# Editing a nanobody against thiamine biosynthesis protein ThiS

The target is thiamine biosynthesis protein ThiS from Eubacteriales: MEIILNGEKETVAGDTTVSGLLAGLELNPDIVTVSLNGRMLAREAFAASSLQPGDRVDIILFMGGGL

The starting nanobody, numbered sequentially along the chain: QVQLVESGGGSVQAGGSLRLSCAASGNTSKLRTLGWFRQAPGKEREGVAALQKIFGNTYYADSVKGRFTVSLDNAKNTVYLQMNSLKPEDTALYYCAAVRKLRLSGPLDPDEYAYWGQGTQVTVSA

The two are predicted to dock like this:
């Protein structure tokens, strides 16, 4: 299926969750914030949030610098 | 199957400008990082600039910072390198490269890249 990821078309498997998307991008969920269709998604909901065709996903790296 | 084709190379006098293009074709949907590299005669290939598609981060070699700008036209699957204030030491064969990984240890390290163009020559006269 096709989604819009950070403004670009992205092809994912039909049962992909937000957690699955982050894993495929090799992104640690602790360092990102995720918006799904304009709504901020709590990190606890990533694994239960299944993507649908045409979904808009915006990922923002939250961690700006190393401590 | 990814094909990268560079264009826009040529000869200019020092202080001049050139804009290189890299058109990507084939299975381009998951190319995550694109880079520009160059090789001068008798030298090793070196990273010049790189762009990460998802977050839009850019990376530059110290020798080109403030003079070169990498950019992307998503609609055309084309990466650009705007080269301003060119110097004779910028003379090289310039390569476009791409990889399907989003996060690289070295965005300017040629060993991190999987797909390569054939190069376009840039010559800068004194």
């Amino acid at each position: 299926m096709e989604i819009i990821l950070n403004g670009e078309k992205e092809t994912v498997a039909g049962d992909t969750t937000v957690s699955g998307l982050l894993a495929g991008l090799e992104l640690n969920p602790d360092i990102v914030t995720v918006s799904l269709n304009g709504r901020m998604l709590a990190r606890e909901a990533f694994a239960a949030s299944s993507l649908q065709p045409g979904d808009r996903v915006d990922i923002i790296l939250f961690m700006g610098g190393g401590l | 199957q990814v094909q990268l084709v560079e264009s826009g190379g040529g000869s200019v006098q020092a202080g001049g400008s050139l804009r290189l293009s890299c058109a990507a074709s084939g299975n381009t949907s998951k190319l995550r990082t694109l880079g520009w590299f160059r090789q001068a005669p008798g030298k090793e290939r070196e990273g010049v600039a790189a762009l990460q598609k998802i977050f839009g981060n850019t990376y530059y070699a110290d020798s080109v910072k403030g003079r070169f700008t990498v950019s992307l036209d998503n609609a055309k699957n084309t990466v650009y390198l705007q080269m301003n204030s060119l110097k004779p030491e910028d003379t090289a064969l310039y390569y476009c490269a791409a990889v399907r990984k989003l996060r690289l240890s070295g965005p300017l390290d040629p060993d991190e890249y999987a797909y390569w163009g054939q190069g376009t020559q840039v010559t800068v006269s004194a």

All structures and binding outcomes here come from computational predictions, not measurements.

## 1. Phe55Tyr and Leu102Gly

The nanobody with Phe55Tyr in CDR2 and Leu102Gly in CDR3 ranks worse than the starting design, which remains the incumbent. Originally, Phe55 rests against target Leu27, Ile59 and Leu61, and binder Leu102 against target Leu25 and Leu27. The mutant has no reliable pose, so its contacts are unknown. Either adding a hydroxyl or removing a side chain could be costly on such a greasy surface.

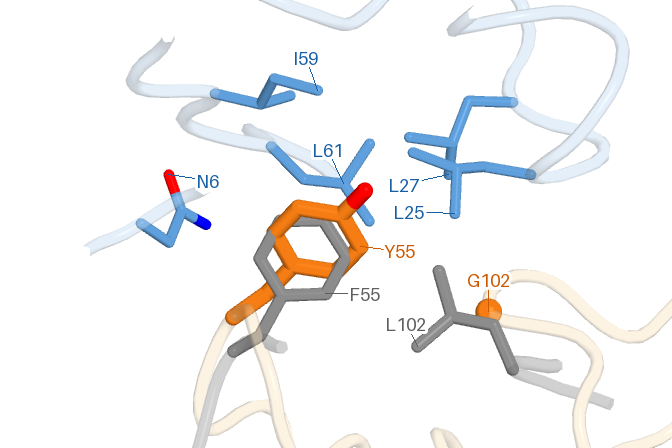
Phe55Tyr and Leu102Gly, with old side chains in gray, new ones in orange, and target residues including Leu25, Leu27, Ile59 and Leu61 in blue. Only one of the repeated predictions is pictured each time, with dashes for its possible hydrogen bonds; the discussion ignores those that don't recur across predictions.

## 2. Arg32Tyr and Leu102Ser

With Arg32Tyr in CDR1 and Leu102Ser, predicted affinity is lower. Tyrosine cannot reproduce Arg32's salt bridge to target Glu10, and serine is a small, polar substitute for the leucine that meets target Leu25 and Leu27. Either could be responsible, but the modelled complex is too uncertain to show what the new residues do.

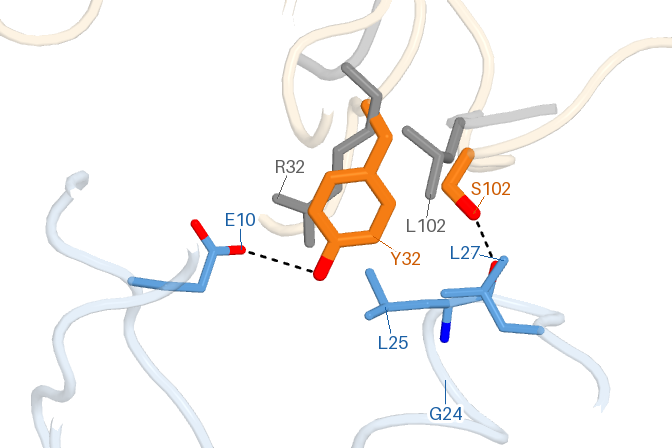
Arg32Tyr and Leu102Ser beside target Glu10, Gly24, Leu25 and Leu27.

## 3. Ser29Arg and Lys101Leu

Pairing Ser29Arg in CDR1 with Lys101Leu in CDR3 gives a predicted loss. In the incumbent, Ser29 only grazes target Glu10, as Lys101 does target Glu26. Losing a positive charge near Glu26 might matter, but such faint contacts explain little, and the mutant cannot be placed with confidence.

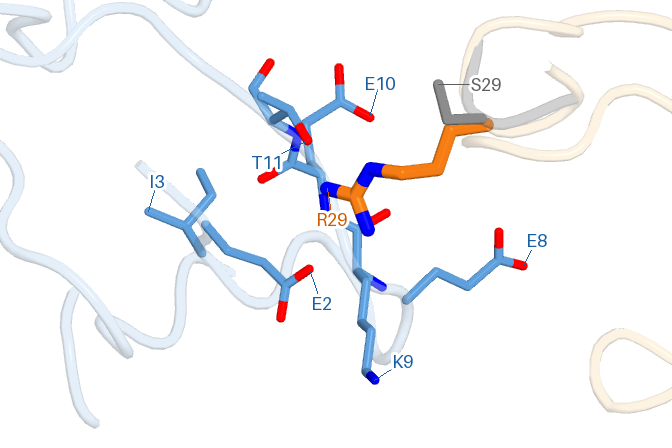
Ser29Arg laid onto the incumbent's pose, near target Glu8, Lys9, Glu10 and Thr11.

## 4. Phe55Leu and Lys101Arg

The mutant carrying Phe55Leu and Lys101Arg underperforms in silico. Both edits look conservative, keeping a hydrophobe for target Leu27, Ile59 and Leu61 and a positive charge for target Glu26, yet no dependable pose emerges. Leucine may cover the patch less fully than a broad, flat ring, although the arginine could share the blame.

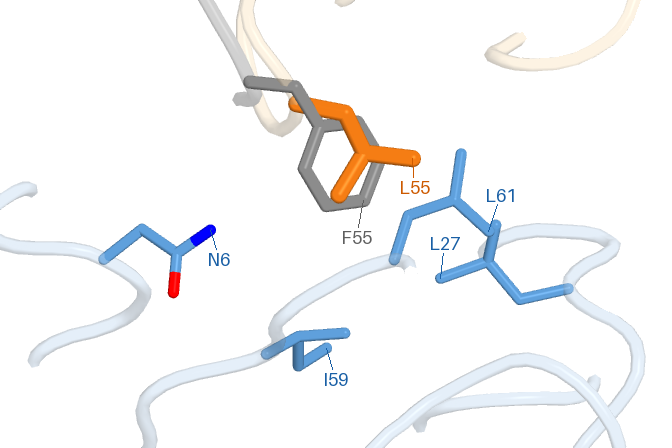
Phe55Leu with target Asn6, Leu27, Ile59 and Leu61.

## 5. Ser29Glu and Phe55Tyr

Ser29Glu plus Phe55Tyr makes a poorer predicted binder. Its placement is unresolved, so the incumbent's geometry is the only guide. There, binder Glu29 would bring a negative charge near target Glu10, and binder Tyr55 would carry a hydroxyl toward nonpolar side chains. Repulsion and the cost of burying a polar group are both plausible.

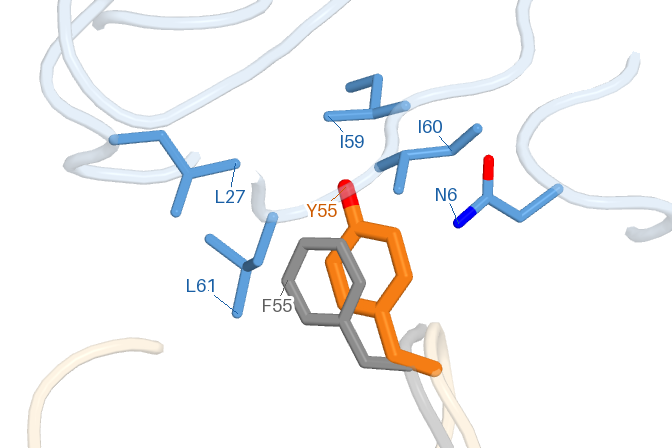
Phe55Tyr superimposed on the incumbent's pose, with target Asn6, Leu27, Ile59, Ile60 and Leu61.

## 6. Ser29Asn and Phe55Tyr

Here Phe55Tyr comes with Ser29Asn, and the mutant ranks worse. Again there is no trustworthy pose. Asparagine is neutral, so charge repulsion from target Glu10 cannot explain this one. Suspicion falls on the recurring tyrosine and its fit against target Leu27, Ile59 and Leu61, though these mutants do not isolate it.

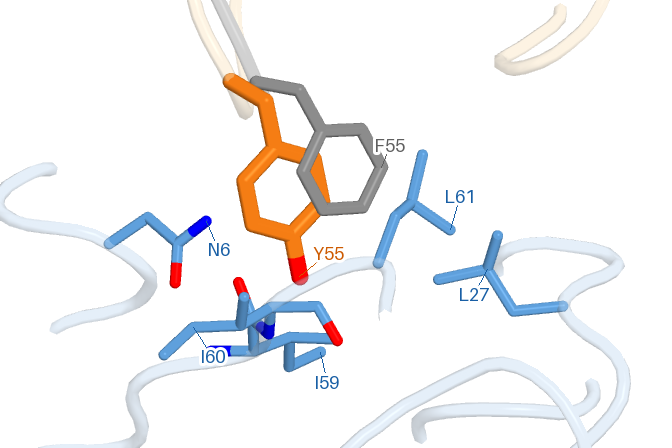
Target Asn6, Leu27, Ile59, Ile60 and Leu61 around Phe55Tyr, overlaid on the incumbent's pose.

## 7. Ser29Lys and Ile54Gln

Predicted affinity is lower with Ser29Lys and the CDR2 edit Ile54Gln. The incumbent's Ile54 lies against target Leu5 and Asn6, and its backbone hydrogen-bonds to Asn6. Glutamine keeps the backbone groups, but its polar amide probably suits Leu5 less well. Any attraction between the new lysine and target Glu10 is speculative, because the mutant's orientation is uncertain.

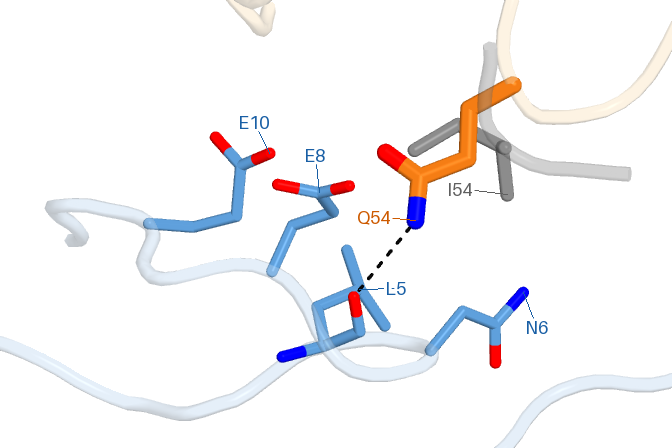
Ile54Gln near target Leu5, Asn6, Glu8 and Glu10.

## 8. Phe55Pro and Leu102Ile

Phe55Pro together with Leu102Ile is a predicted loss. Proline removes the ring that covers target Leu27, Ile59 and Leu61, and it constrains the CDR2 backbone. That seems more disruptive than exchanging isomers beside target Leu25 and Leu27, but the edits arrive together and leave no credible pose to inspect.

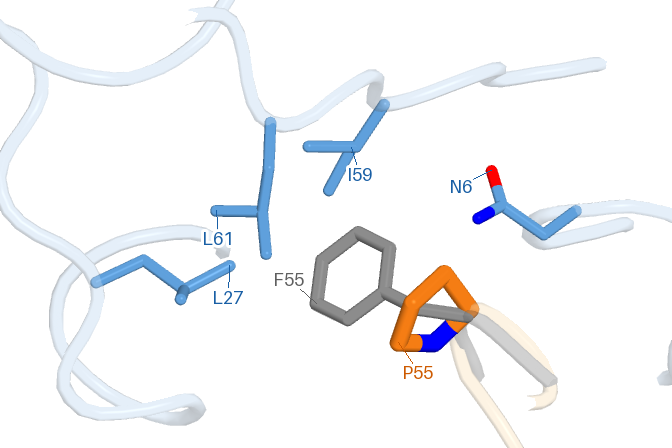
Phe55Pro placed on the incumbent's pose, with target Asn6, Leu27, Ile59 and Leu61.

## 9. Phe55Leu and Leu102Ile

Combining Phe55Leu with Leu102Ile also underperforms in silico, leaving the starting design as the incumbent. Both binder positions stay hydrophobic, yet the prediction does not settle on a binding mode. This suggests that the target surface around Ile59 and Leu61 selects for size and shape as well as greasiness.

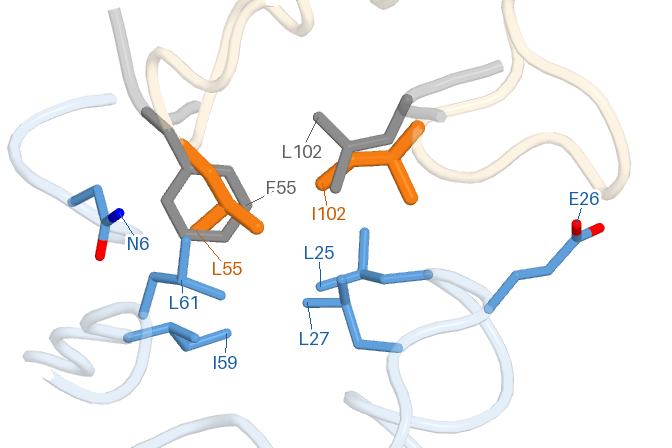
Phe55Leu and Leu102Ile alongside target Leu25, Leu27, Ile59 and Leu61.

## 10. Ile54Leu and Asn57Ile

With Ile54Leu and Asn57Ile, both in CDR2, the mutant ranks far better and becomes the incumbent. Leu54 keeps the packing against target Leu5 and Asn6 and the backbone hydrogen bond to Asn6, and it also reaches target Leu25. Binder Asn57 has no consistent partner, whereas Ile57 brushes target Leu61.

The pose shifts too. Binder Lys30 now leans on target Glu10 and binder Leu104 on target Leu61, while the binder's framework Asn74 stops packing against target Glu8. Leucine branches farther from the backbone than isoleucine, which may help it span the target's Leu5 and Leu25, but neither edit can claim the predicted gain alone.

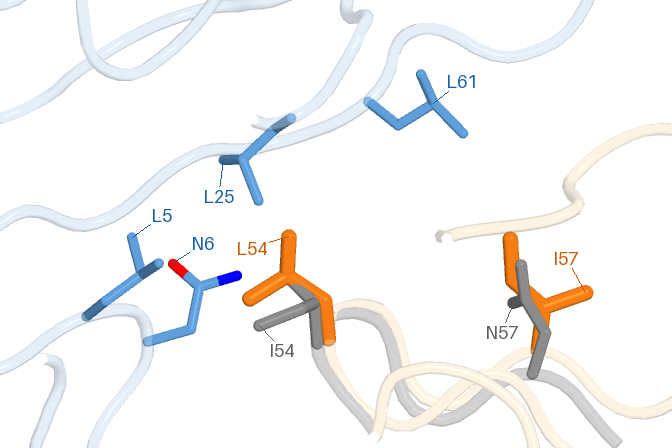
Ile54Leu and Asn57Ile with target Leu5, Asn6, Leu25 and Leu61.

## 11. Lys53Arg and Ile57Ser

Adding Lys53Arg and Ile57Ser to the new incumbent causes a large predicted loss. Arg53 retains the lysine's salt bridge to target Glu8 and adds packing there. Ser57 gives up the light contact with target Leu61 for an equally faint one with target Leu67.

The nanobody also moves, breaking the salt bridge from its Lys101 to target Glu26 and the packing of its Leu104 against target Leu61. A hydrophobe at position 57 may help hold the favorable orientation, or the bulkier arginine may disturb it.

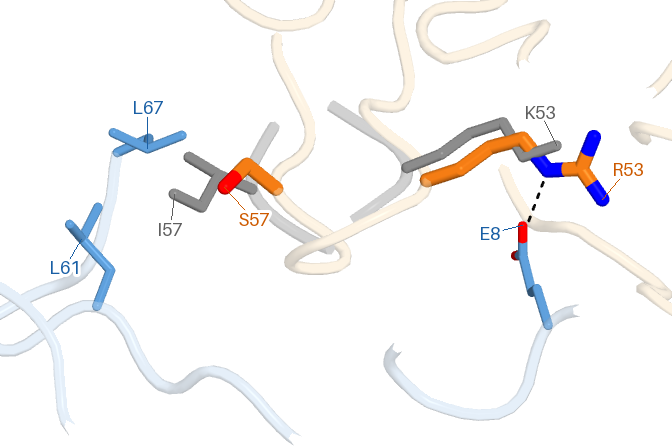
Lys53Arg and Ile57Ser near target Glu8, Leu61 and Leu67.

## 12. Gln52Leu and Leu102Ile

Gln52Leu in CDR2 plus Leu102Ile outperforms the incumbent in silico, and both edits are carried forward. Binder position 52 makes no lasting target contact before or after, and Ile102 sits against target Leu25 and Leu27 just as leucine does. Packing is actually lost between binder Leu54 and target Asn6, and between binder Leu104 and target Leu61.

The contacts therefore do not explain the improvement. A subtly better fit for isoleucine and an effect of Leu52 on loop shape are both possible.

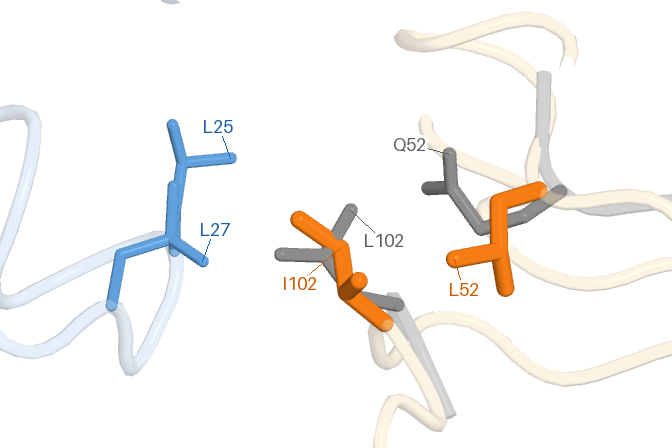
Gln52Leu and Leu102Ile, shown with target Leu25 and Leu27.

## 13. Ile57Arg and Leu104Val

Ile57Arg with Leu104Val in CDR3 yields a much poorer predicted binder. Arg57 only skims target Leu61 and Met63. Val104 settles against target Leu61, whereas the leucine just grazes target Leu27, Ile31 and Leu61. Binder Leu54 regains its packing with target Asn6, but binder Lys30 loses its packing with target Glu10.

A charge beside this nonpolar patch could be the problem, consistent with the earlier predicted loss involving polar Ser57. In both cases a second edit clouds the inference.

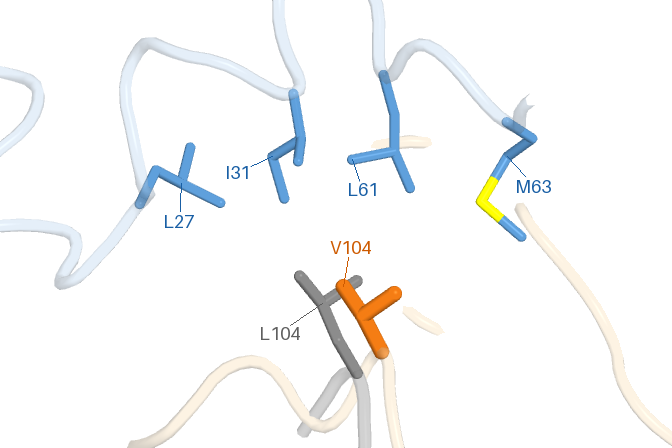
Leu104Val among target Leu27, Ile31, Leu61 and Met63.

## 14. Phe55Leu and Leu104Tyr

Predicted affinity is far lower after Phe55Leu and Leu104Tyr. In the current incumbent, Phe55 lies against target Ile59 and Leu61, with binder Leu104 at the fringe of that patch. The mutant cannot be positioned reliably. Shrinking residue 55 probably leaves a gap, and a tyrosine at 104 may crowd the edge instead of filling it.

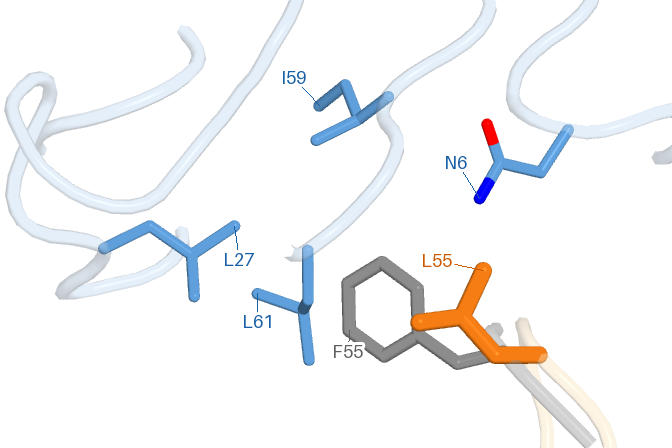
Phe55Leu mapped onto the incumbent's pose, beside target Asn6, Leu27, Ile59 and Leu61.

## 15. Arg100Asn and Ile102Leu

The CDR3 pair Arg100Asn and Ile102Leu ranks far worse. Returning to leucine keeps the packing with target Leu27 but drops target Leu25, while binder Leu54 again packs against target Asn6. Neither residue at binder position 100 contacts the target consistently.

Isoleucine may fit better in this setting. However, leucine does reach Leu25 in earlier designs, so an indirect effect of losing Arg100, through charge or loop shape, is also plausible.

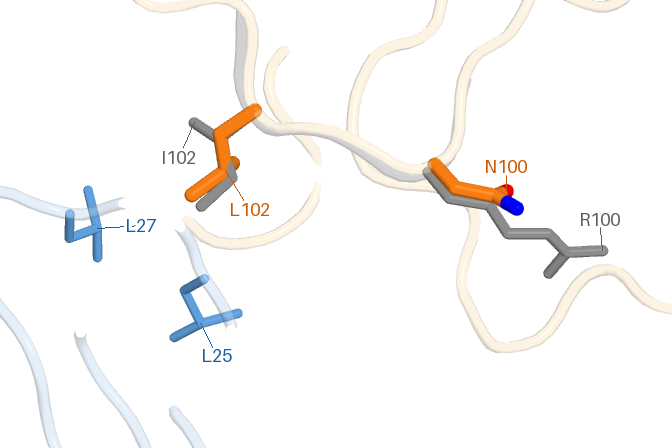
Arg100Asn and Ile102Leu with target Leu25 and Leu27.

## 16. Leu54Asn and Phe55Ile

Leu54Asn and Phe55Ile together bring a large predicted loss. In the incumbent, these neighbors cover target Leu5, Leu25, Ile59 and Leu61 between them. Asparagine is close to leucine in size but polar, and isoleucine lacks the ring's breadth. The edits likely erode the hydrophobic center of the interface, though the modelled pose is too doubtful to confirm it.

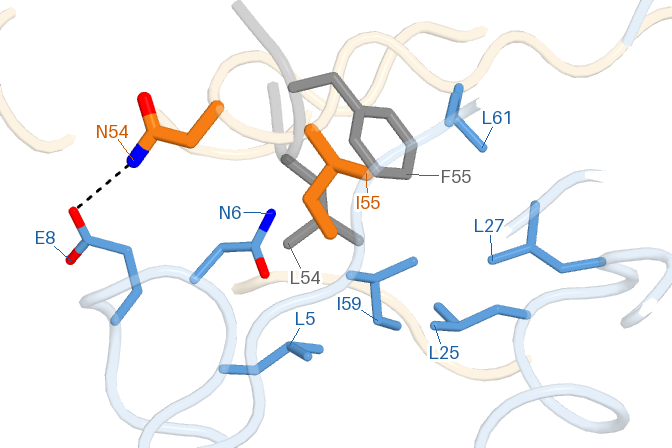
Leu54Asn and Phe55Ile near target Leu5, Asn6, Leu25, Ile59 and Leu61.

## 17. Arg32Tyr and Ile102Val

The mutant with Arg32Tyr and Ile102Val underperforms in silico by a wide margin. Tyr32 replaces the salt bridge to target Glu10 with a hydrogen bond and packs against target Glu10 and Leu25. The smaller Val102 still meets target Leu27, but trades its Leu25 packing for a hydrogen bond between backbones.

Elsewhere, binder Arg103 gains a salt bridge to target Glu26 and binder Leu104 packs against target Leu61, while binder Lys30 loses its packing with Glu10. The new contacts apparently do not make up for the lost charge pair, the lost packing, or both.

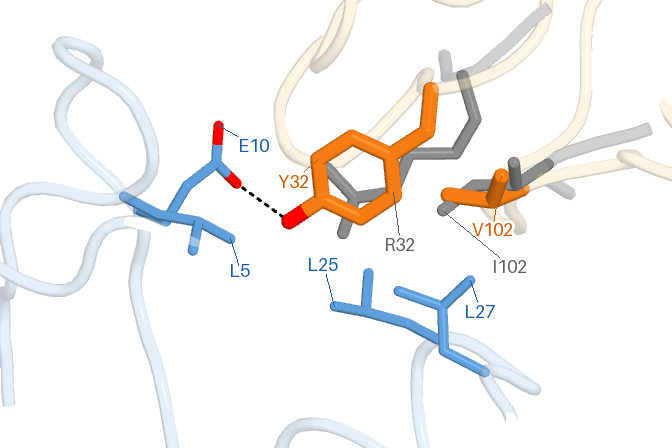
Arg32Tyr and Ile102Val beside target Leu5, Glu10, Leu25 and Leu27.

## 18. Lys30Ile and Leu104Ile

Lys30Ile in CDR1 with Leu104Ile ranks far worse, so the incumbent stands. Lys30 lies along target Glu10 and hydrogen-bonds to the backbone of target Thr11. Isoleucine, shorter and lacking a side-chain donor, keeps no stable contact. Packing is gained by binder Ile104, Arg32 and Leu54, against target Leu61, Leu25 and Asn6 respectively. Losing the lysine's contacts seems the likelier cause, though it is not tested separately.

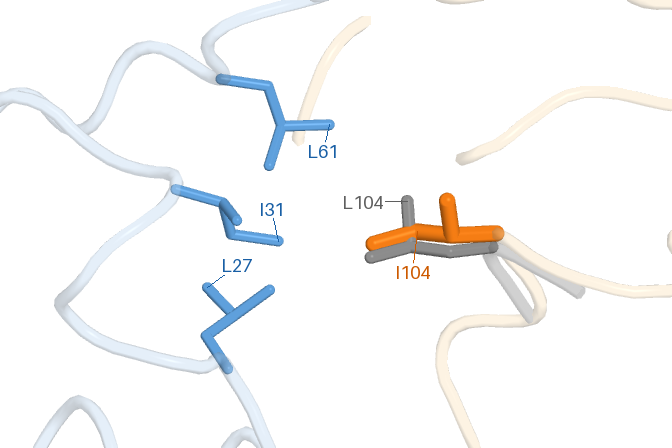
Leu104Ile with target Leu27, Ile31 and Leu61.

## What the predictions favor against ThiS

The best design overall is mutant 12, which carries Gln52Leu, Ile54Leu, Asn57Ile and Leu102Ile. It ranks far better than the start, and its interface is predicted with moderate confidence.

Its sequence: QVQLVESGGGSVQAGGSLRLSCAASGNTSKLRTLGWFRQAPGKEREGVAALLKLFGITYYADSVKGRFTVSLDNAKNTVYLQMNSLKPEDTALYYCAAVRKIRLSGPLDPDEYAYWGQGTQVTVSA

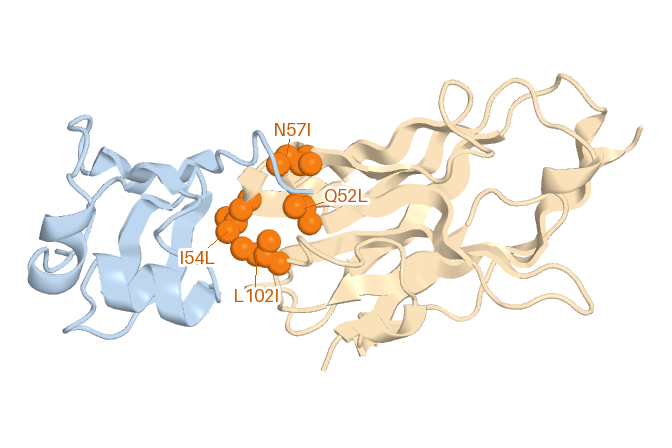
The final complex, with the target in pale blue, the binder in pale orange and side chains that differ from the start as orange spheres.

The predictions favor a closely fitted hydrophobic center. On the binder, that means Leu54 against target Leu5 and Leu25, with a backbone hydrogen bond to target Asn6; Phe55 against target Ile59 and Leu61; and Ile102 against target Leu25 and Leu27. A nonpolar residue at binder position 57 also seems preferred, despite its slight contact.

Around that center, they favor positive side chains facing the target's glutamates. Binder Arg32 and Lys101 form salt bridges with target Glu10 and Glu26 respectively, and binder Lys30 reaches target Glu10 and the Thr11 backbone. The binder's framework Asn74 adds a hydrogen bond to target Glu8.

They disfavor replacing the binder's Phe55, putting polar residues at 54 or 57, shrinking 102, and removing the positive charge at 30, 32, 100 or 101. Extra packing from binder position 104 is not enough on its own to ensure a predicted gain. Since every mutant carries two edits, each single-position preference remains an inference.